User: My target is an archaeal RelE/StbE replicon stabilization toxin, and my binder is a nanobody.

Target sequence: MTFKVLLDEEAYKNLKKLDHSVNLYIRSWLRKNLEGCEDPRIHGKELKGQYAGIWRYRVGDYRVCAQIRESESVILVVAIRHRSKAYGK

Starting nanobody: QVQLQESGGGLVQPGGSLRLSCAASGFDFEGFGMSWVRQAPGEGREWVSTIYAVLGTPYYADSVKGRFTIARDNVKNTLYLLMDSLKSDDTAVYYCARQSWGSLRLAYWGQGTQVTVSS

Here is the predicted structure of the unmutated complex.
Amino acid sequence: MTFKVLLDEEAYKNLKKLDHSVNLYIRSWLRKNLEGCEDPRIHGKELKGQYAGIWRYRVGDYRVCAQIRESESVILVVAIRHRSKAYGK
Amino acid sequence: QVQLQESGGGLVQPGGSLRLSCAASGFDFEGFGMSWVRQAPGEGREWVSTIYAVLGTPYYADSVKGRFTIARDNVKNTLYLLMDSLKSDDTAVYYCARQSWGSLRLAYWGQGTQVTVSS
Repeated sequence: MTFKVLLDEEAYKNLKKLDHSVNLYIRSWLRKNLEGCEDPRIHGKELKGQYAGIWRYRVGDYRVCAQIRESESVILVVAIRHRSKAYGK
Repeated sequence: QVQLQESGGGLVQPGGSLRLSCAASGFDFEGFGMSWVRQAPGEGREWVSTIYAVLGTPYYADSVKGRFTIARDNVKNTLYLLMDSLKSDDTAVYYCARQSWGSLRLAYWGQGTQVTVSS
């Protein structure tokens, strides 16, 4: 079973606003580490509290947050933020 | 308003090739996954191929792997299906369809283009 990466509208807008080189770097990371993977949890950490069920991945100075939807074999990216702007405060 | 317009269908002999196009407007084309779905006379819809947004990874039904190629041009807002080695079983109306945000479900459909493979 392999996973497919989808982005919700907010995450797509986050990605689109990034500088070109950063945008390409994050796309490359997602393609290498998450798209088609068998276990999306290997590279990430599950958040706690009100964000329980959201997985966070460290991609350079950025954080990629996603929901893992097992029944659909989908990793849904819900946010892409610079580490200085990340949720949890 | 979301609009999808297919073209490029026609009559072709077995073993022949066609390229289908789907012109998209009314939405940010790059942001959505796009699919081709076909329907033969008297049958239900059959998923053919999907190309996902952003990462552009293509996926194919087993019945068309190795013969069909899905591609997208985000500058021209156009989806393509390159069909080679066509068989009579490929005869169908081919529809272009767009995914919803964050979902595998297909929410918007074009009018379809007829492909007929006949000797």

What is the site like?

Model: It spans target helices bearing Tyr12, Lys16 and Arg27, strands bearing Lys4 to Leu7 and Val74, and the loop residues Asp8 and Glu35. Numbering is sequential along each chain, not by an antibody scheme. All structures and binding effects here are computed, not measured. Each step makes substitutions in the parent, the best nanobody so far, and is compared with it.

User: Any binding benefit from methionine in place of Glu30 and valine in place of Ser103? Glu30 hydrogen-bonds to target Tyr12 and pairs with Arg27, while Ser103 grazes Leu6.

Model: None, the pair is a large predicted liability. No reliable binding arrangement emerges. Losing the salt bridge may matter, but neither substitution is tested alone.

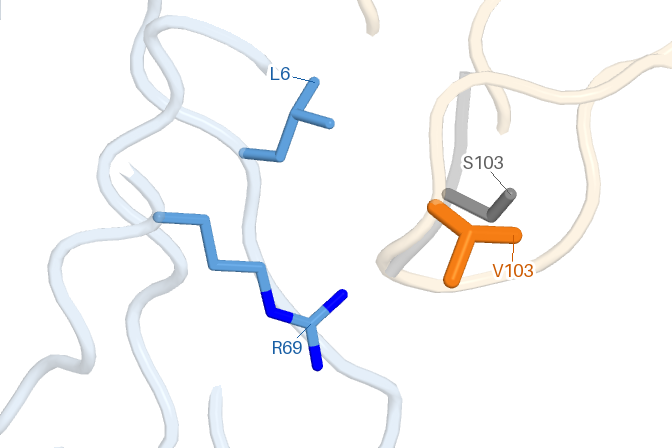
Valine in place of Ser103 near target Leu6 and Arg69, with the old side chain gray, the new one orange and target residues blue. Throughout, dashed lines are the polar contacts of just the one model drawn; a bond that most other predictions lack is treated as absent in the text.

User: I'm considering ordering tryptophan in place of Gly31 with leucine in place of Trp101. Gly31 brushes target Tyr12; Trp101 lies against Asp8, Glu9 and Tyr12 and hydrogen-bonds to Glu9. Better or worse?

Model: Worse; predicted binding drops sharply. The nanobody cannot be placed with confidence. Leucine may cover too little surface, or the new tryptophan may crowd target Tyr12.

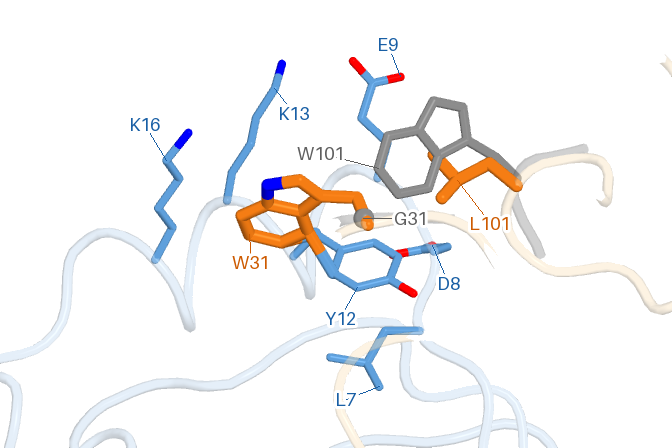
Leucine in place of Trp101 and tryptophan in place of Gly31, with target Asp8, Glu9 and Tyr12.

User: Is binding enhanced by alanine in place of Gly31 and arginine in place of Leu104? The glycine skims target Tyr12, and the leucine rests on Val74.

Model: Yes, it is predicted to be enhanced, and this becomes the parent. Ala31 sits against target Tyr12. Arg104 keeps the Val74 contact and hydrogen-bonds to the target's Glu72 backbone. Either addition might outweigh two apparent costs: the arginine nears the target's positive Lys4, and binder Thr57 loses its hydrogen bond to Glu35.

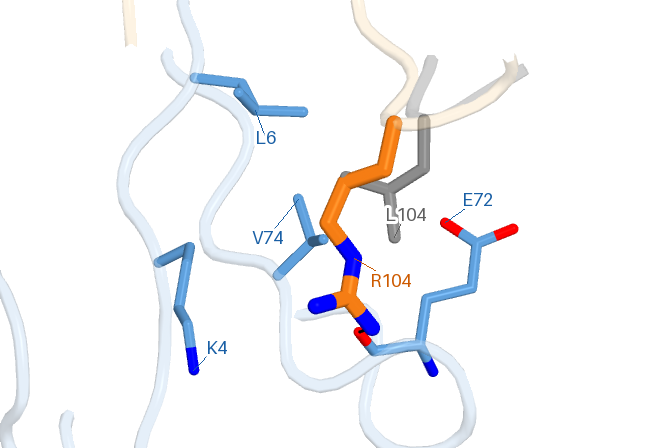
Arginine in place of Leu104, with target Lys4, Glu72 and Val74.

User: Would valine in place of Glu30 and arginine in place of Trp101 hurt the grip? Glu30 now only grazes target Tyr12, while Trp101 covers Asp8, Glu9 and Tyr12.

Model: Yes, modelled binding weakens greatly. The complex is too uncertain to read contacts from. Despite the nearby acids, arginine may be a poor substitute for a broad ring.

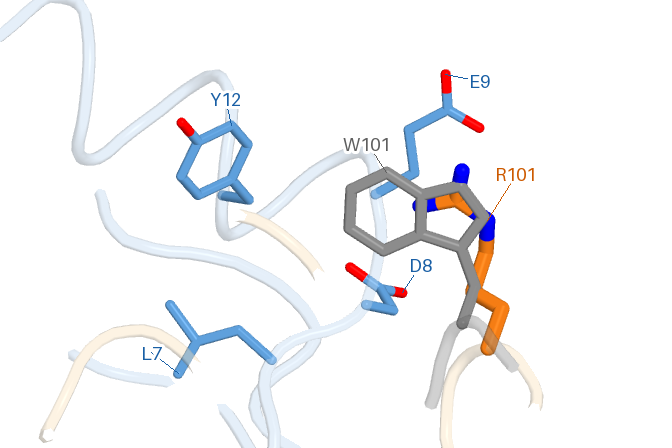
Arginine in place of Trp101, with target Asp8, Glu9 and Tyr12.

User: True or false: binding weakens with glycine in place of Ala31, alanine in place of Ser100 and threonine in place of Arg104. Ala31 meets target Tyr12, Ser100 has no stable partner, and Arg104 touches Glu72 and Val74 near Lys4.

Model: False, predicted binding strengthens, and all three carry forward. Gly31 only brushes target Tyr12, Ala100 has no lasting contact, and Thr104 skims Leu6 and Val74. Binder Thr57 regains its hydrogen bond to Glu35. That, or relief of repulsion at target Lys4, could explain the gain.

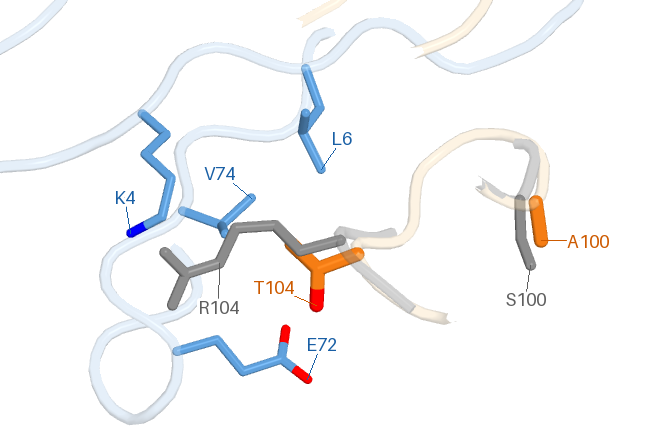
Threonine in place of Arg104 and alanine in place of Ser100, with target Lys4, Leu6, Glu72 and Val74.

User: Any benefit from glutamine in place of Tyr52 and asparagine in place of Thr57? Tyr52 lies on target Lys4 and Leu6; Thr57 touches and hydrogen-bonds to Glu35.

Model: No predicted benefit, no harm, so the parent stays. Gln52 hydrogen-bonds to the target's Val5 backbone. This may offset losses at target Glu35, which Asn57 touches without a hydrogen bond and binder Leu55 no longer leans on.

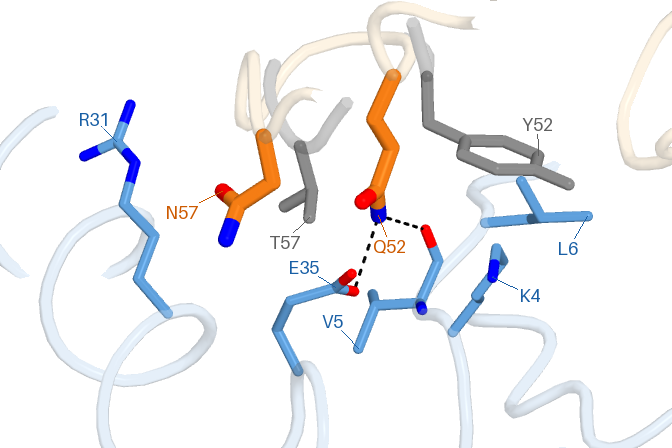
Glutamine in place of Tyr52 and asparagine in place of Thr57, with target Lys4, Val5, Leu6 and Glu35.

User: Should I expect better or worse from glutamate in place of Asp28 and tyrosine in place of Thr57? Asp28 touches and hydrogen-bonds to target Tyr12 and pairs with Lys16; Thr57 bonds to Glu35.

Model: Much worse, by prediction. No dependable complex appears. Glutamate keeps the charge, so its extra length or the tyrosine's bulk may be responsible.

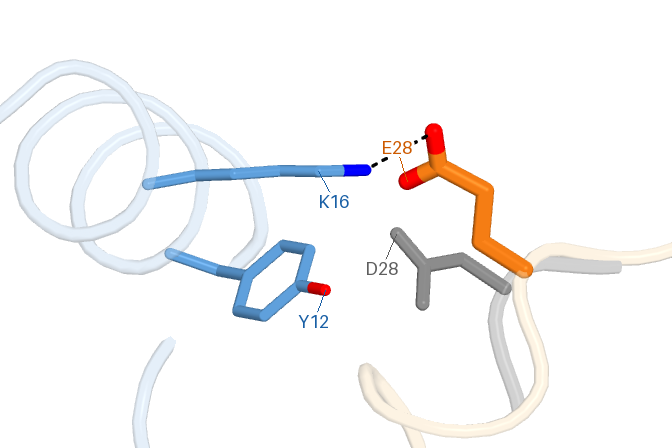
Glutamate in place of Asp28, with target Tyr12 and Lys16.

User: Is binding enhanced by isoleucine in place of Val54, phenylalanine in place of Trp101 and serine in place of Gly102? Val54 nestles against target Leu7, Tyr12 and Arg27, Trp101 covers Asp8, Glu9 and Tyr12, and Gly102 skims Leu6 to Asp8, Arg69 and Leu76.

Model: No, computed binding is greatly diminished. The model finds no convincing placement. These modest substitutions may together upset a close fit.

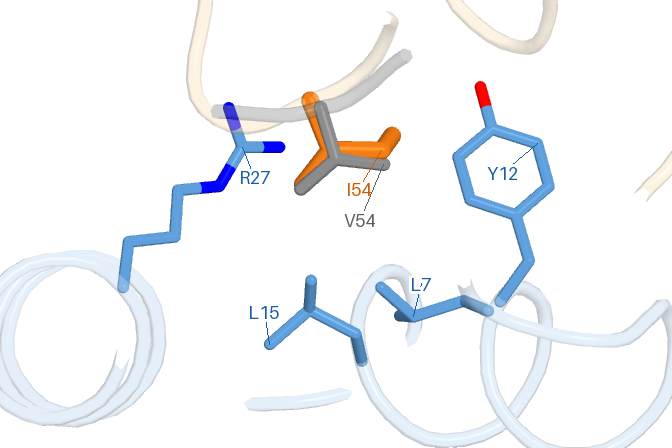
Isoleucine in place of Val54, with target Leu7, Tyr12, Leu15 and Arg27.

User: Would serine in place of Gly102 and isoleucine in place of Thr104 hurt the grip? Both old residues touch lightly, Gly102 around target Leu7 and Thr104 at Leu6 and Val74.

Model: Yes, it is expected to weaken severely. There is no trustworthy geometry to inspect. Position 104 has already accommodated leucine and arginine, so suspicion falls on serine, which may lack room.

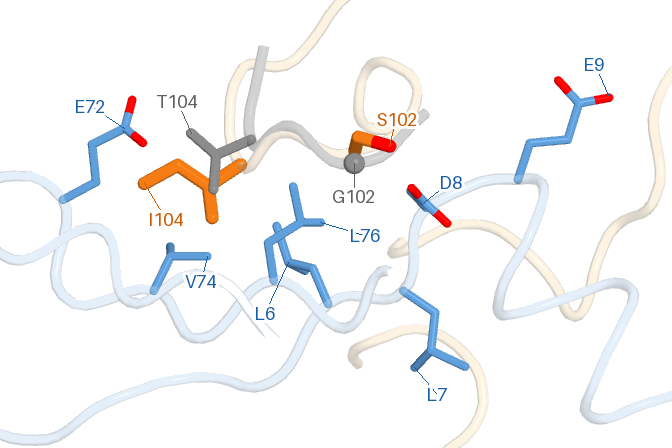
Serine in place of Gly102 and isoleucine in place of Thr104, with target Leu6, Leu7, Asp8 and Val74.

User: True or false: asparagine in place of Asp28 and aspartate in place of Glu30 make a weaker binder. Asp28 engages target Tyr12 and Lys16, and Glu30 pairs with Arg27.

Model: True, it is predicted to be weaker. Asn28 merely rests on target Tyr12, while Asp30 takes over the bonds to Tyr12 and Lys16 and leaves Arg27. Binder Val54 also loses its packing against Tyr12. Giving up the Arg27 salt bridge is a plausible cost.

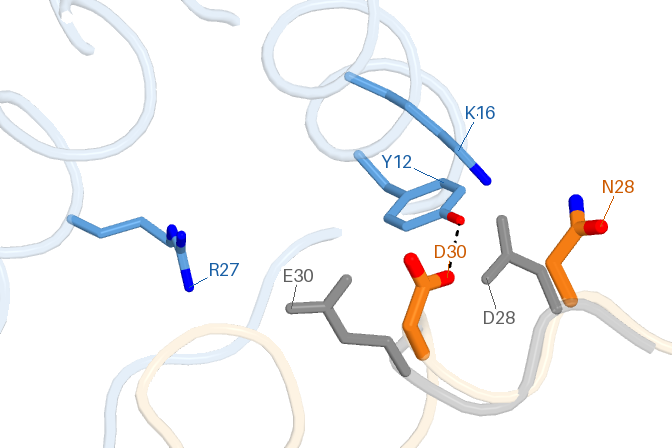
Aspartate in place of Glu30 and asparagine in place of Asp28, with target Tyr12, Lys16 and Arg27.

User: Any benefit from leucine in place of Glu30, tryptophan in place of Leu55 and threonine in place of Tyr59? Glu30 pairs with target Arg27, Leu55 sits among target Val5, Arg27, Leu30, Arg31 and Glu35, and Tyr59 touches Lys4 and hydrogen-bonds to Glu35.

Model: None, they are a major predicted liability. The binding geometry is unresolved, so the cause could be lost polar bonds, crowding by tryptophan, or both.

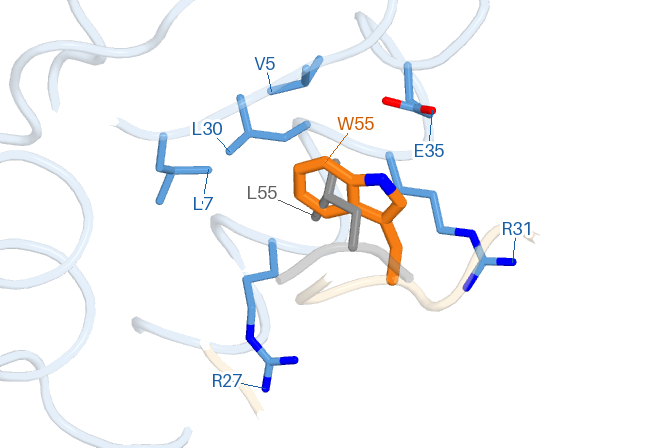
Tryptophan in place of Leu55, with target Val5, Arg27, Leu30 and Arg31.

User: Suppose I order glutamate in place of Tyr52, tyrosine in place of Val54 and histidine in place of Thr57. Tyr52 meets target Lys4 and Leu6, Val54 meets Leu7, Tyr12 and Arg27, and Thr57 bonds to Glu35. Better or worse?

Model: Worse; modelled binding falls steeply. Tyr54 reaches target Leu15 and hydrogen-bonds to Asn23 but leaves Tyr12. His57 touches target Glu35 without a hydrogen bond, and Glu52 brings a negative charge near that same acid. Repulsion may outweigh the added contacts.

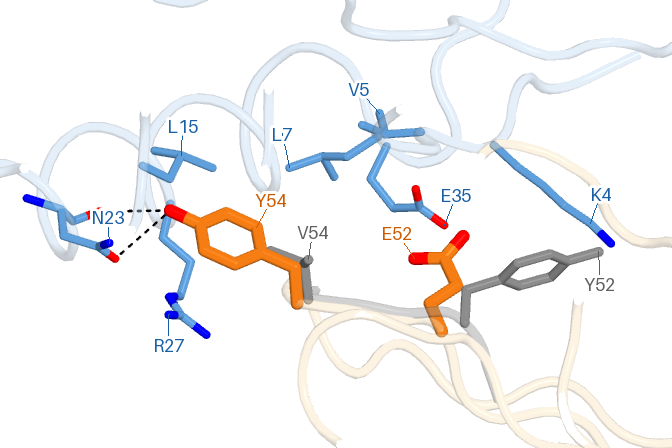
Tyrosine in place of Val54 and glutamate in place of Tyr52, with target Leu15, Asn23, Arg27 and Glu35.

User: Is binding enhanced by leucine in place of Gln99 and proline in place of Leu106? Gln99 grazes target Leu6, and Leu106 has no consistent contact.

Model: Yes, predicted binding is enhanced, making this the parent. Neither new residue holds onto the target, so their own contacts don't explain it. Binder Gly102 gains a backbone-to-backbone hydrogen bond with target Leu7, while Leu55 loses its backbone bond to Arg31. The substitutions may favorably shape the CDR3 loop that carries them.

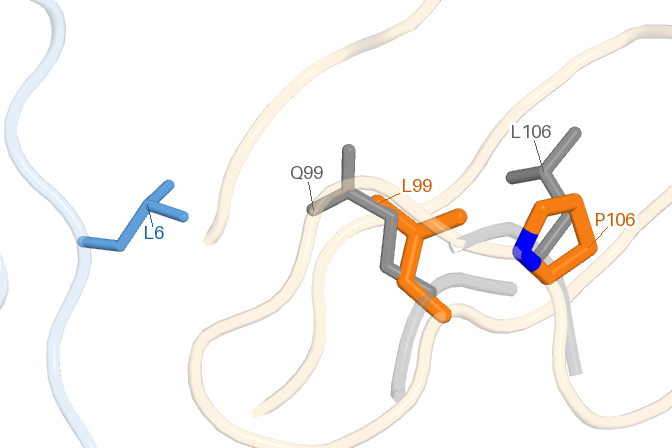
Leucine in place of Gln99 and proline in place of Leu106, with target Leu6.

User: Would the grip suffer with alanine in place of Gly31, phenylalanine in place of Tyr52 and valine in place of Thr57? Gly31 brushes target Tyr12, Tyr52 lies on Lys4 and Leu6, and Thr57 bonds to Glu35.

Model: No, binding is expected to hold steady, and the parent stays. Phe52 keeps the ring's contacts, and Ala31 presses on target Tyr12. That packing may balance the hydrogen bond Val57 cannot make and the lost salt bridge from binder Glu30 to Arg27.

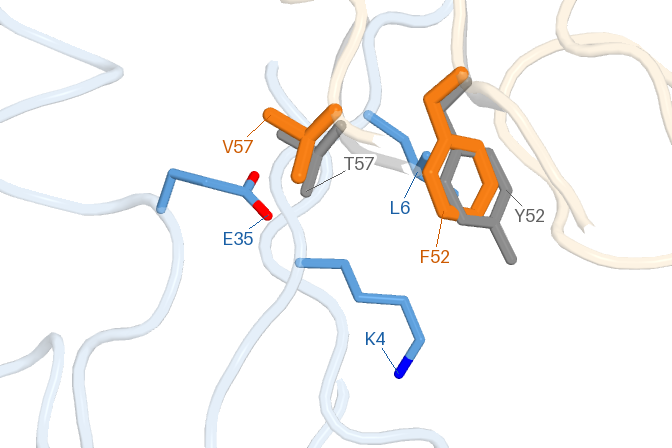
Phenylalanine in place of Tyr52 and valine in place of Thr57, with target Lys4, Leu6 and Glu35.

User: True or false: tryptophan in place of Leu55 and phenylalanine in place of Trp101 weaken binding. Leu55 contacts target Val5, Arg27, Leu30, Arg31 and Glu35; Trp101 covers Asp8, Glu9 and Tyr12.

Model: True, and the predicted loss is large. Phe101 keeps the same partners, but Trp55 loses target Arg27. Binder Glu30 loses its salt bridge, and Val54 and Thr57 stop packing against Tyr12 and Glu35 respectively. The bulkier residue 55 may displace its neighbors, though the smaller ring at 101 could contribute.

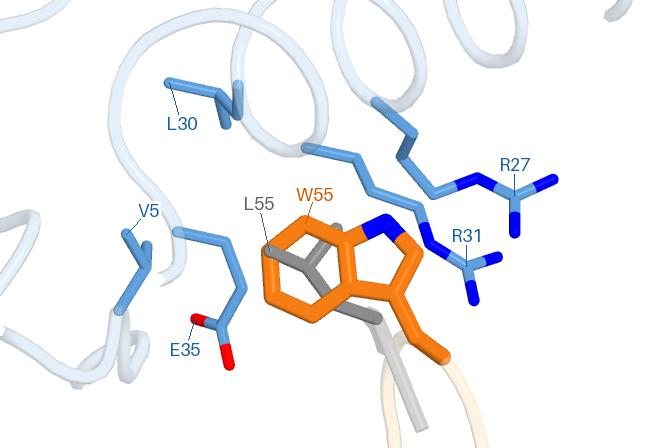
Tryptophan in place of Leu55, with target Val5, Arg27, Leu30, Arg31 and Glu35.

User: Any benefit from tryptophan in place of Glu30, asparagine in place of Leu55 and phenylalanine in place of Ser103? Glu30 pairs with target Arg27, Leu55 occupies the patch around target Val5 and Leu30, and Ser103 skims Leu6.

Model: None, the computed penalty is heavy. No credible docked arrangement results. Polar asparagine may suit that greasy patch poorly, and the added rings may not fit.

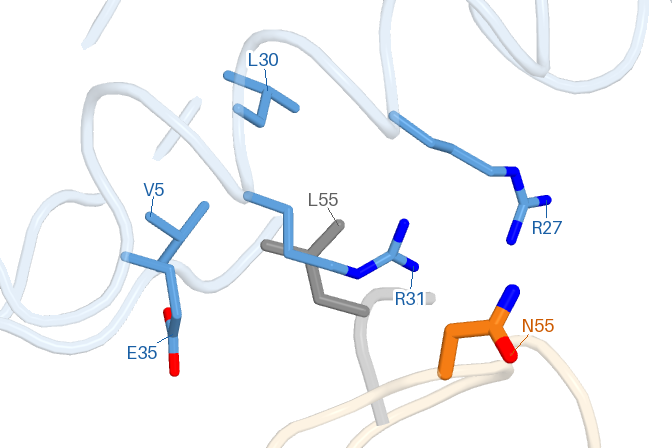
Asparagine in place of Leu55, overlaid on the parent's pose, with target Val5, Arg27 and Leu30.

User: Would an order with isoleucine in place of Glu30 and glutamine in place of Leu55 bind better or worse? The old residues again meet target Arg27 and the Val5 patch.

Model: Far worse, according to the prediction. Its position on the target is uncertain. Removing both a charge pair and hydrophobic packing probably costs too much.

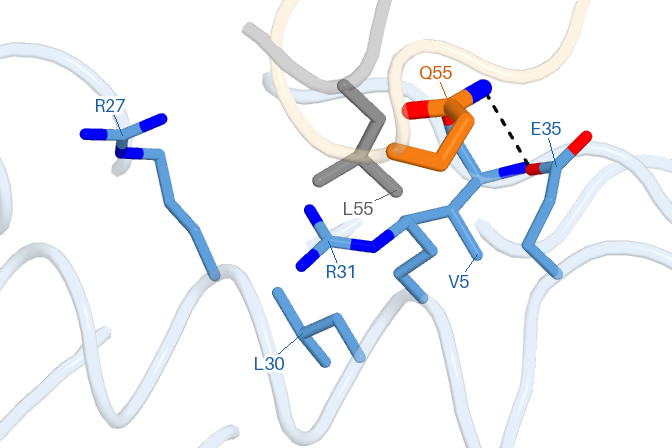
Glutamine in place of Leu55, with target Val5, Arg27, Leu30 and Arg31.

User: Is binding enhanced by leucine in place of Val54, phenylalanine in place of Trp101 and serine in place of Gly102? Val54 touches target Leu7, Tyr12 and Arg27, Trp101 covers Asp8, Glu9 and Tyr12, and Gly102 bonds to Leu7's backbone.

Model: No, predicted binding is sharply diminished. Leu54 loses valine's packing and backbone hydrogen bond with target Arg27. Phe101 retains its partners and Ser102 bonds to Leu7's backbone, while binder Leu55 trades packing for a backbone bond at target Arg31. The losses suggest a poorer fit against the helix, with no single substitution isolated.

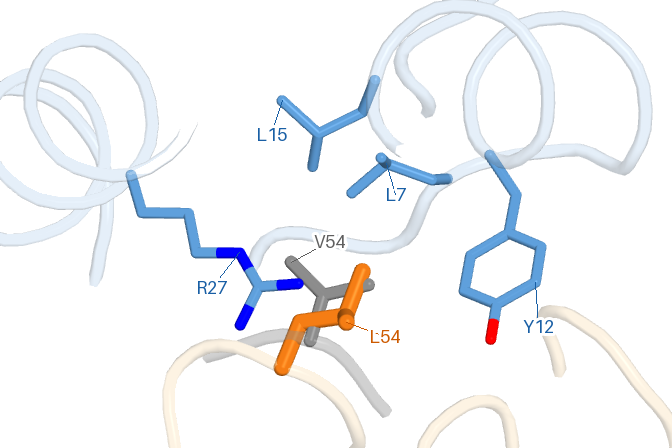
Leucine in place of Val54, with target Leu7, Tyr12 and Arg27.

User: Would glycine in place of Tyr52, serine in place of Thr57 and glutamate in place of Arg105 hurt the grip? Tyr52 rests on target Lys4 and Leu6, Thr57 bonds to Glu35, and Arg105 has no regular partner.

Model: Yes, modelled binding weakens. Ser57 preserves the target Glu35 contacts and binder Leu55 regains its backbone bond to Arg31, but Gly52 and Glu105 make no lasting contact. The missing ring is a likely cause, although the charge reversal may matter too.

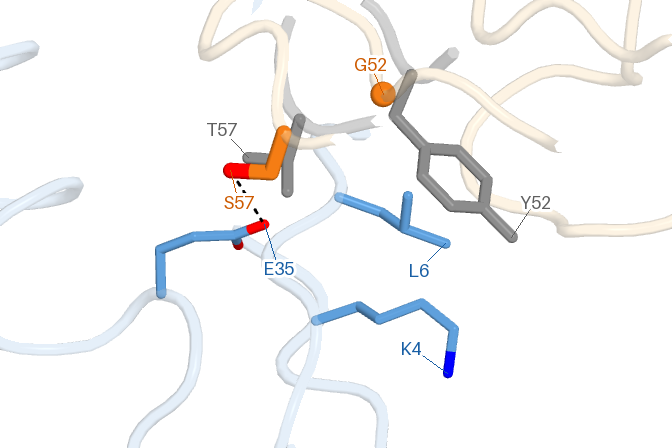
Serine in place of Thr57 and glycine in place of Tyr52, with target Lys4, Leu6 and Glu35.

User: Which design is best overall?

Model: The parent carrying Leu99, Ala100, Thr104 and Pro106, all in CDR3, which is predicted to bind far better than the start.

Its sequence: QVQLQESGGGLVQPGGSLRLSCAASGFDFEGFGMSWVRQAPGEGREWVSTIYAVLGTPYYADSVKGRFTIARDNVKNTLYLLMDSLKSDDTAVYYCARLAWGSTRPAYWGQGTQVTVSS

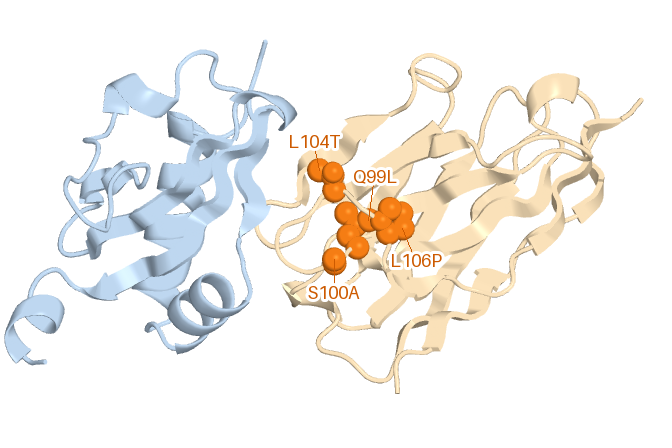
The whole final complex, with the target pale blue, the binder pale orange and side chains that differ from the start as orange spheres.

User: What does this target want from a binder?

Model: The predictions favor binder acids Asp28 and Glu30 facing target Lys16 and Arg27, aliphatic Val54 and Leu55 between strand and helix, and a broad Trp101 ring over target Asp8, Glu9 and Tyr12. They also favor tiny Gly102, its backbone bonded to target Leu7.

Binder Tyr52 covers target Lys4 and Leu6, while Thr57 and Tyr59 hydrogen-bond to Glu35. Positions 52 and 57 have some latitude, accepting glutamine with asparagine, or phenylalanine with valine. The retained gains come with substitutions at CDR3 positions that end up with little direct contact.

The predictions disfavor combinations that put hydrophobic residues at binder position 30, enlarge 54 or 102, make 55 polar or bulky, replace Trp101, or put an acid or glycine at 52. Because substitutions come in groups, each of these preferences remains an inference.